# Fitting a helical minibinder to a Strongyloides venom protein

This site on a Strongyloides venom protein posed a problem of mixed chemistry. A greasy, aromatic-rich helix lay beside exposed loops and several arginines, so a binder had to cover a nonpolar surface without stranding the neighboring polar groups. All structures here were model-generated, and their binding effects were predicted, not measured.

Target sequence: MKYFVLLYTLFFTILEYIHAQGQVIPLERFRRLNTNNPVVRRWAREGIAVLEQQRNRTFVLVRVVSADARYELDASGTERVRRRVDSDARRVNCNRPGGCIREVFTVILKYFNGTQIINVI

Starting binder: DEEEVEDAIAEFKQMQEEVLMQLREQLEEAEARGENTEHLEAVIEKVEELFQSSIDTIRAVAAQ

Predicted structure:
């Protein structure tokens, strides 16, 4: 994903400029993301793909409950982004009384030096 | 491809919104304290320019 690498490089360059000007961006303000943002919903769906592999079952995304992010530039100049998306999912094709139940899952997306890692809890 | 570029730009604009909201909040707080805000105003203006320039760069790379 070469465009995301470029995007994060440009973003952290802007943060460095802001810091050099004596301003501090509190990372706590970046901890909450808009759950209606299509990008956040896409991350939740990427987590669904991992969840399906883990459980050997098909799921659908019911809703995104909350999302947050941390934005870091470490002392070596390596960009770090960590995102957490809490969502409700539902299995399909349940033959239980009452149908399929909703399950909560958390997607952790880490972006580190051009590599994206997705974990699902 | 074209979908990936637009996804990247959409995410970048979300990050832009969050940064600018925080800077503008700092500006409001400085105004409330009666502090000189000329430097912070200039920083916000330059940051807006940098965000737009970055979007232009991403689009230019995608057009190659």
């Amino acid at each position: 994903m070469k465009y995301f690498v470029l995007l994060y490089t440009l973003f952290f360059t802007i943060l460095e400029y802001i810091h050099a000007q004596g301003q501090v961006i509190p990372l706590e303000r970046f901890r909450r993301l808009n759950t209606n943002n299509p990008v956040v919903r896409r991350w939740a769906r990427e987590g669904i793909a991992v969840l399906e592999q883990q459980r050997n079952r098909t799921f659908v995304l019911v809703r995104v409950v909350s999302a947050d992010a941390r934005y870091e530039l470490d002392a070596s100049g390596t960009e770090r982004v960590r995102r957490r998306v809490d969502s409700d999912a539902r299995r399909v094709n349940c033959n239980r009384p009452g149908g399929c139940i909703r399950e909560v899952f958390t997607v952790i997306l880490k972006y580190f030096n051009g590599t994206q890692i997705i974990n699902v809890i | 491809d074209e979908e990936e570029v637009e996804d990247a730009i959409a995410e970048f604009k979300q990050m832009q919104e969050e940064v600018l909201m925080q800077l503008r909040e700092q500006l409001e707080e400085a105004e409330a304290r009666g502090e000189n805000t000329e430097h912070l105003e200039a920083v916000i203006e330059k940051v807006e320019e940098l965000f737009q320039s970055s979007i232009d760069t991403i689009r230019a790379v995608a057009a190659q």

The binder laid two helices along the site, the first reaching the arginines and the second following the target's N-terminal helix. A script made swaps in the working design, the best predicted binder at that point.

## Along the target's N-terminal helix

The first design combined A8V and I58M, one in each binder helix, and was predicted to be tolerated. V8 kept alanine's contacts with target Y3 and F4 and added L7, while M58 met the same target leucines as isoleucine had: L6, L7 and L10. With no clear benefit, the starting binder remained the working design.

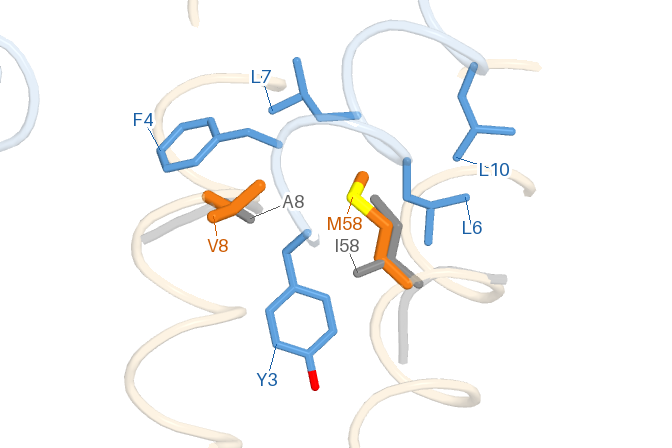
A8V and I58M, with old side chains gray, new ones orange, and target Y3, F4, L6, L7 and L10 blue. In every panel, a dashed line is a polar contact in that particular model; some don't hold up in repeat predictions, and the text doesn't count them.

E4Y, near the start of the first helix, left predicted binding essentially unchanged. Glutamate had rested against target M1 and Y3, whereas tyrosine touched only M1. The ring apparently offered nothing extra and was not kept.

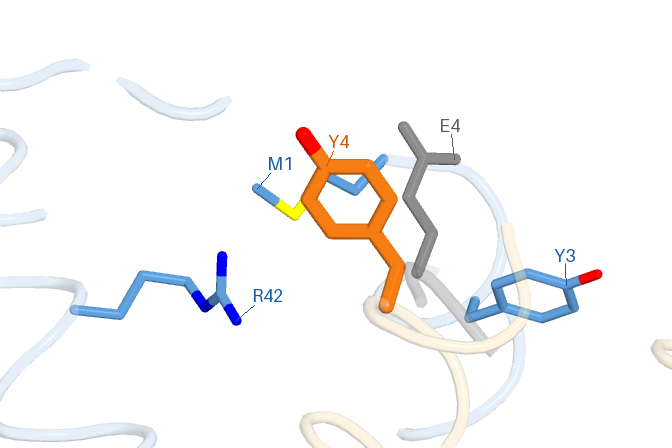
E4Y beside target M1, Y3 and R42.

Pairing H39Y with L50F in the second helix gave a large predicted loss. H39 had hydrogen-bonded to the backbone of target Q21, and L50 had lain against target I14 and Y17. The variant could not be placed reliably, leaving unclear whether either larger ring was responsible.

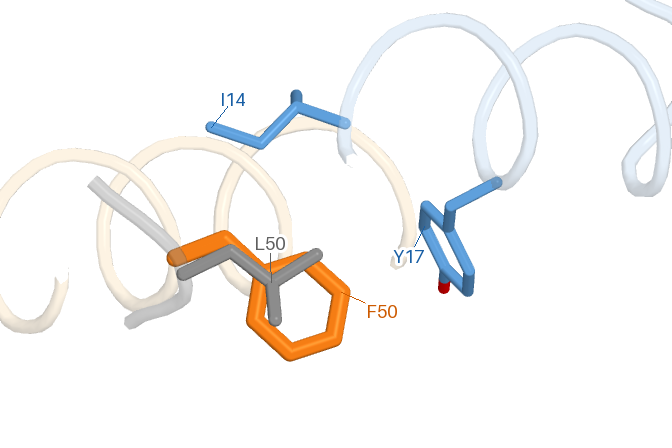
L50F near target I14 and Y17.

E4F with L50N was also predicted to be severely damaging, again with no dependable binding geometry. Since position 4 had accepted tyrosine, suspicion fell more on N50, a polar amide replacing the leucine that covered target I14 and Y17.

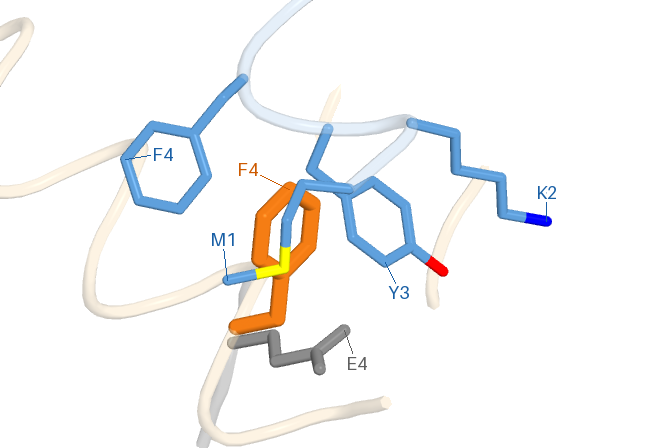
E4F near target M1, K2, Y3 and F4, with the variant overlaid on the earlier pose.

F51W alone, in the second helix, was predicted to impair binding. Tryptophan met target F11 and I14 just as phenylalanine had, but binder D7 and Q14 lost contact with target R42 and N37, respectively. The bulkier ring may have disturbed the fit farther along.

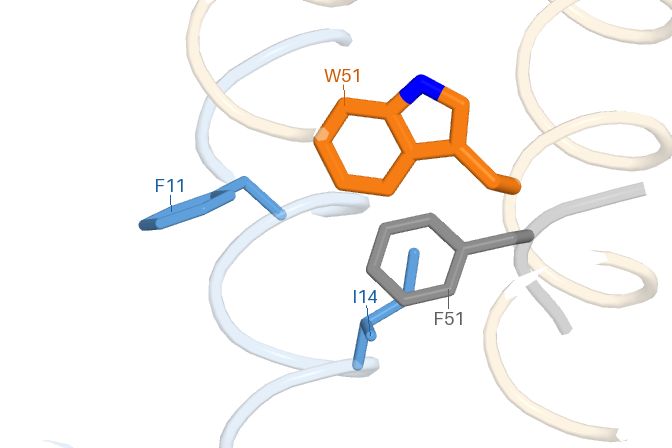
F51W against target F11 and I14.

## The polar flank and central contacts

D7Q, E18D and F51D together made no appreciable predicted difference and were set aside. In the first helix, Q7 traded a salt bridge with target R42 for a hydrogen bond to N37 and contacts with F4 and V39. D18 paired with target R31, where glutamate had only grazed R32. D51 nearly left the interface, but binder F12, Q16 and V47 reached target I14, perhaps compensating for the missing ring.

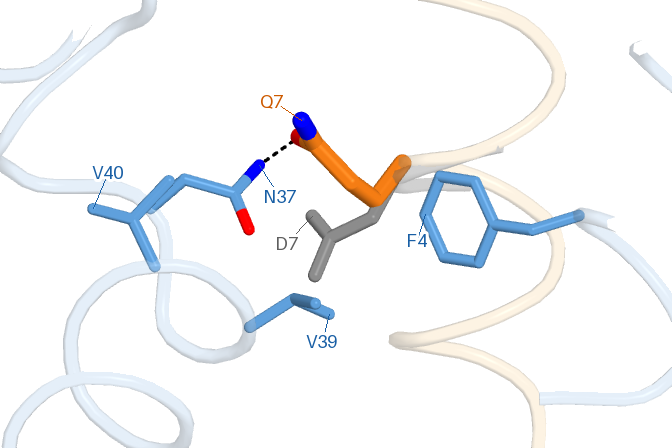
D7Q among target F4, N37, V39 and V40, with the old binder overlaid on the new pose.

The design with F12A, Q22E and E25P, all in the first helix, was a poorer predicted binder. F12 had covered target L7, L10 and F11, while alanine merely brushed L7. E22 gained a salt bridge to target R29, and position 25 had no consistent partner before or after. Lost nonpolar cover or a helix strained by proline could each have outweighed the new ion pair.

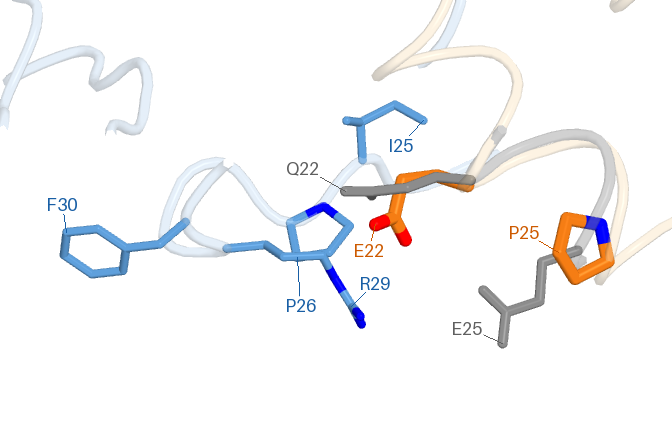
Q22E and E25P near target I25, P26, R29 and F30.

V5L plus L23I was predicted to diminish binding. Position 5 still touched target Y3. Farther along the first helix, L23 had spanned target I18, Q23 and I25, but isoleucine reached only I18, and binder Q26 lost its hydrogen bond to the target V24 backbone. This suggested that branching close to the backbone suited position 23 poorly.

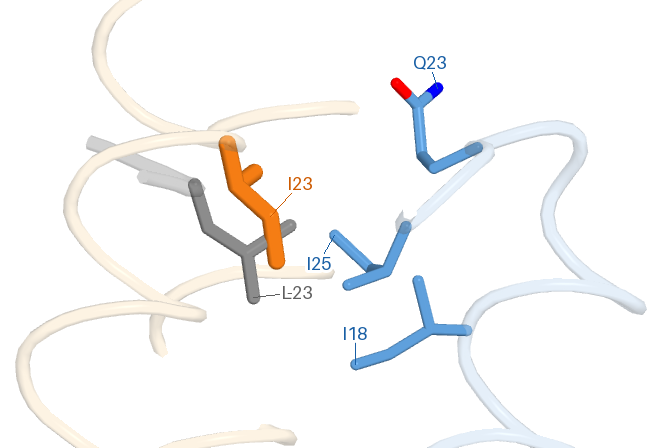
L23I beside target I18, Q23 and I25.

Combining L50N and A62E in the second helix brought a predicted loss. N50 retained target I14 but gave up Y17, while E62 stayed against target Y3 as alanine had. Poorer nonpolar cover at position 50 was a plausible cause, although the new charge could have contributed.

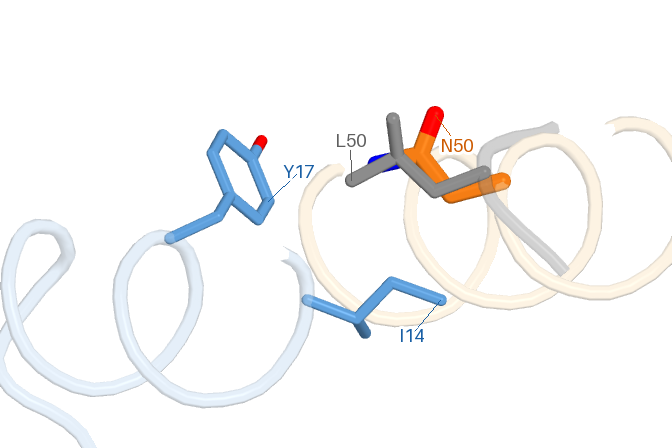
L50N with target I14 and Y17.

E11D, L40T and V47P were together predicted to be highly damaging, and no trustworthy complex emerged. In the first helix, E11 had hydrogen-bonded to target Y8 and paired with R83. In the second, L40 had touched target Q23, and V47 had met Y17 and I18. Proline, which lacks a backbone NH, may have broken that helix.

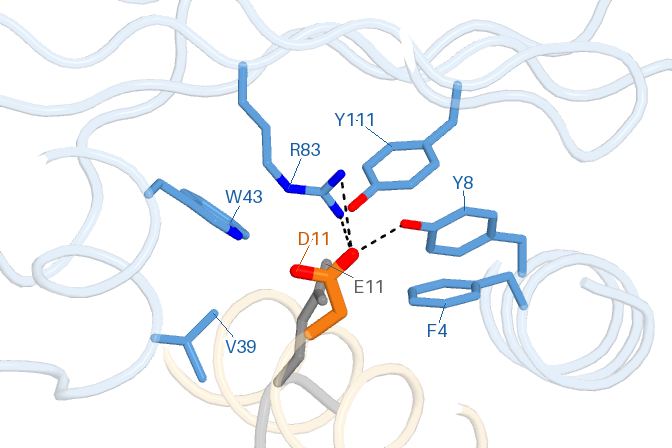
E11D near target F4, Y8, W43 and R83.

Q14D, midway along the first helix, was predicted to be tolerated but was not retained. Glutamine had leaned on target L33 and N37, whereas the shorter aspartate only skimmed N34 and N37. Those loop contacts apparently contributed little.

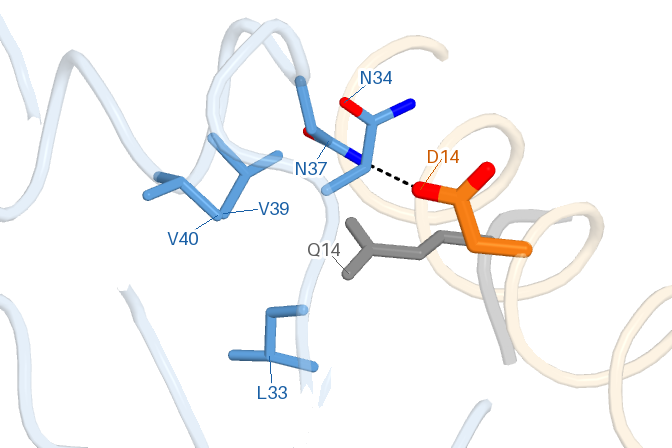
Q14D beside target L33, N34 and N37.

## Around target F30 and the adjoining loop

V19T, in the first helix, was predicted to improve binding and became the working design. Valine had touched target F11; threonine met F30 instead, and neighboring binder E18 formed a salt bridge with target R29. Replacing a methyl with a hydroxyl preserved the shape while perhaps better suiting this boundary between greasy and charged surfaces.

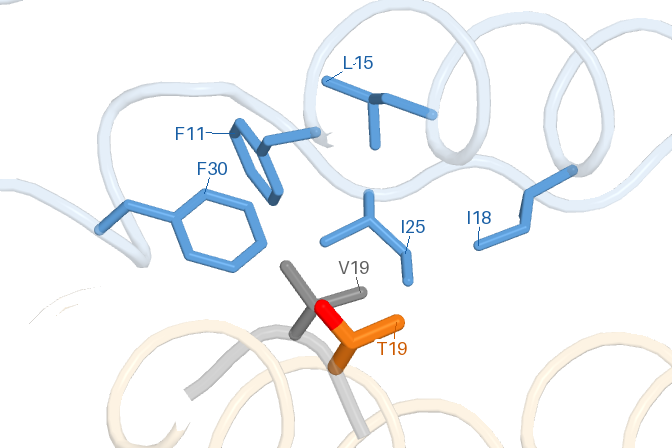
V19T among target F11, L15, I18, I25 and F30.

The next design carried T19V, Q26R and V47A and was predicted to bind less well. V19 left target F30 for F11, L15 and I25, while binder E18 shifted from target R29 and F30 to R31. R26 added a hydrogen bond to target Q23, and A47 kept target I18 but lost Y17. Reversing the threonine swap seemed the likeliest cause.

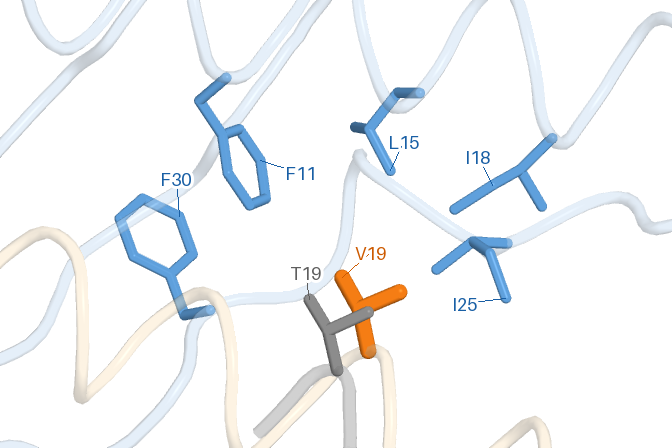
T19V among target F11, L15, I18, I25 and F30.

A large predicted loss followed E4A, E18S and K46Y. In the first helix, A4 gave up glutamate's hydrogen bonds to the backbone of target M1, K2 and Y3, and S18 no longer reached target R29 or F30. In the second, Y46 touched target Y17 as lysine had. Trimming both glutamates probably mattered most, though neither was trimmed alone here.

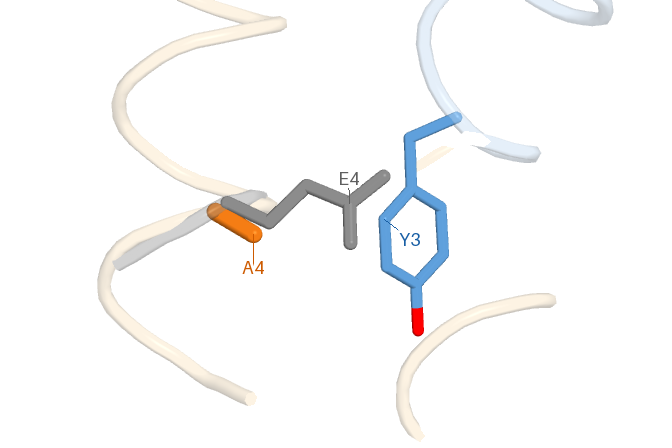
E4A beside target Y3, with the old binder overlaid on the new pose.

Q26R, E31K and I58V were jointly predicted to be advantageous, and all entered the working design. Late in the first helix, R26 preserved the hydrogen bond to the target V24 backbone and added one to Q23, a natural role for a long side chain with several donors. Position 31 stayed clear of the target. V58 kept target L6 and L7 while exchanging L10 for Y3. The credit could not be divided.

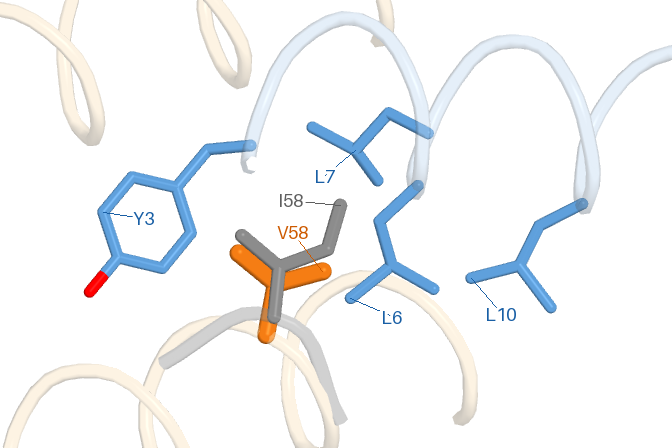
I58V against target Y3, L6, L7 and L10.

## Target L7 and the nearby aromatics

F12Q with V58K was predicted to impair binding severely. F12 had covered target L7 and F11, and V58 had met target Y3, L6 and L7. No reliable arrangement was found for the variant, but burying an amide and a charge against this greasy surface would likely be costly.

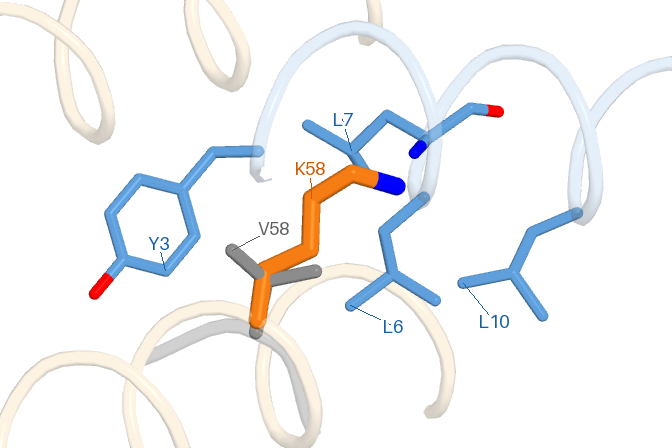
V58K near target Y3, L6, L7 and L10, with the variant overlaid on the earlier pose.

E11D and V47A gave a predicted gain and were both carried forward. The shorter D11 kept the hydrogen bond to target Y8, the salt bridge to R83 and contact with W43, losing a hydrogen bond to Y71 but touching F4. A47 retained target I18 and released Y17. The contacts did not readily explain the gain, but it suggested that the earlier losses involving these swaps came from their companions.

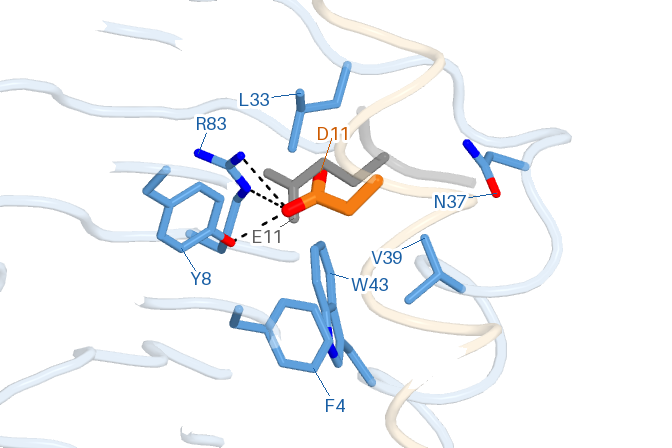
E11D among target F4, Y8, W43 and R83.

The design with E3V, F12Y and R26Q, all in the first helix, was a much poorer predicted binder. V3 lost glutamate's salt bridge to target R42, and binder D7 lost its own as well. Q26 kept the bond to target V24 but not Q23. Y12 still met target L7 and F11, though its hydroxyl may have been awkward there.

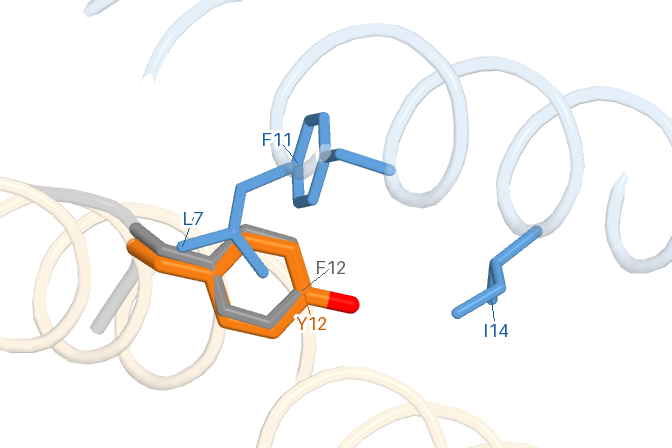
F12Y beside target L7, F11 and I14, with the old binder overlaid on the new pose.

A8T, A10P and A62K were predicted to diminish binding sharply. The binder shifted, and T8 exchanged target Y3 for L7 while keeping F4. P10 lost alanine's backbone hydrogen bond to target N37 and its contact with V39. At the second helix's end, K62 scarcely reached target Y3, which alanine had touched. Proline distorting the first helix was one plausible explanation.

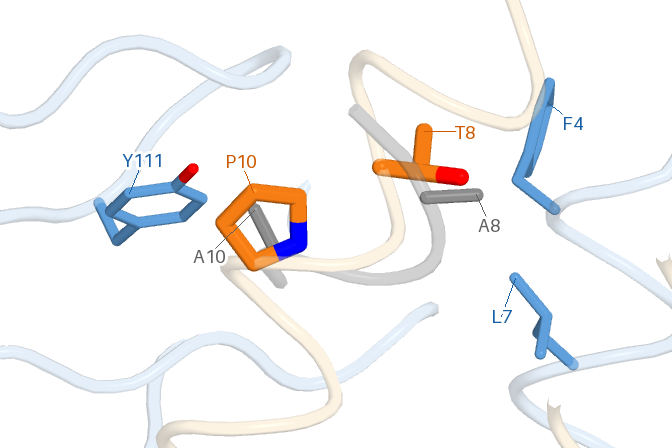
A8T and A10P near target F4, L7 and Y111, with the old binder overlaid on the new pose.

## The whole interface

The best design carried E11D, V19T, Q26R, E31K, V47A and I58V. It was a far better predicted binder than the start, with a confidently modelled interface.

Final binder: DEEEVEDAIADFKQMQEETLMQLRERLEEAKARGENTEHLEAVIEKAEELFQSSIDTVRAVAAQ

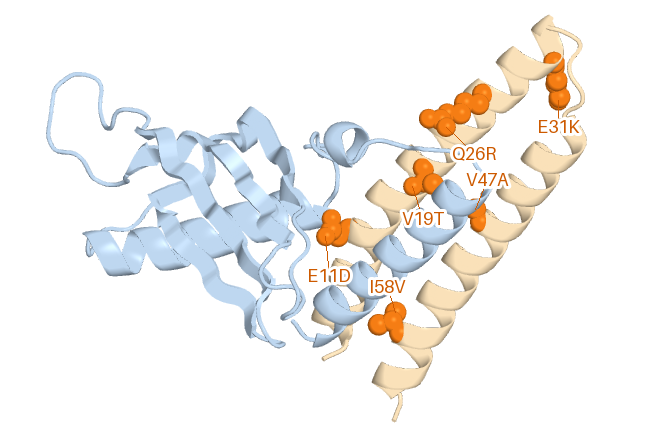
The final complex, with the target pale blue, the binder pale orange, and side chains differing from the start as orange spheres.

The predictions favored nonpolar cover along the target's N-terminal helix: binder F12 over L7 and F11, M15 against Y8 and F11, L23 beside I18, L50 against I14 and Y17, and a modest aliphatic residue at 58 over L6 and L7. Small alanine suited position 47. Much of this evidence came from combined swaps.

Around that core, they favored acidic side chains at binder positions 3 and 7 for target R42, at 4 for the N-terminal backbone, at 11 for Y8 and R83, and at 18 beside R29. Arginine at 26 suited the target loop at Q23 and V24. Threonine at 19, beside target F30, was the only swap to give a predicted gain by itself.

The predictions argued against prolines within the helices, polar replacements at 12, 50 or 58, and tryptophan at 51, where extra bulk seemed more costly than losing the ring.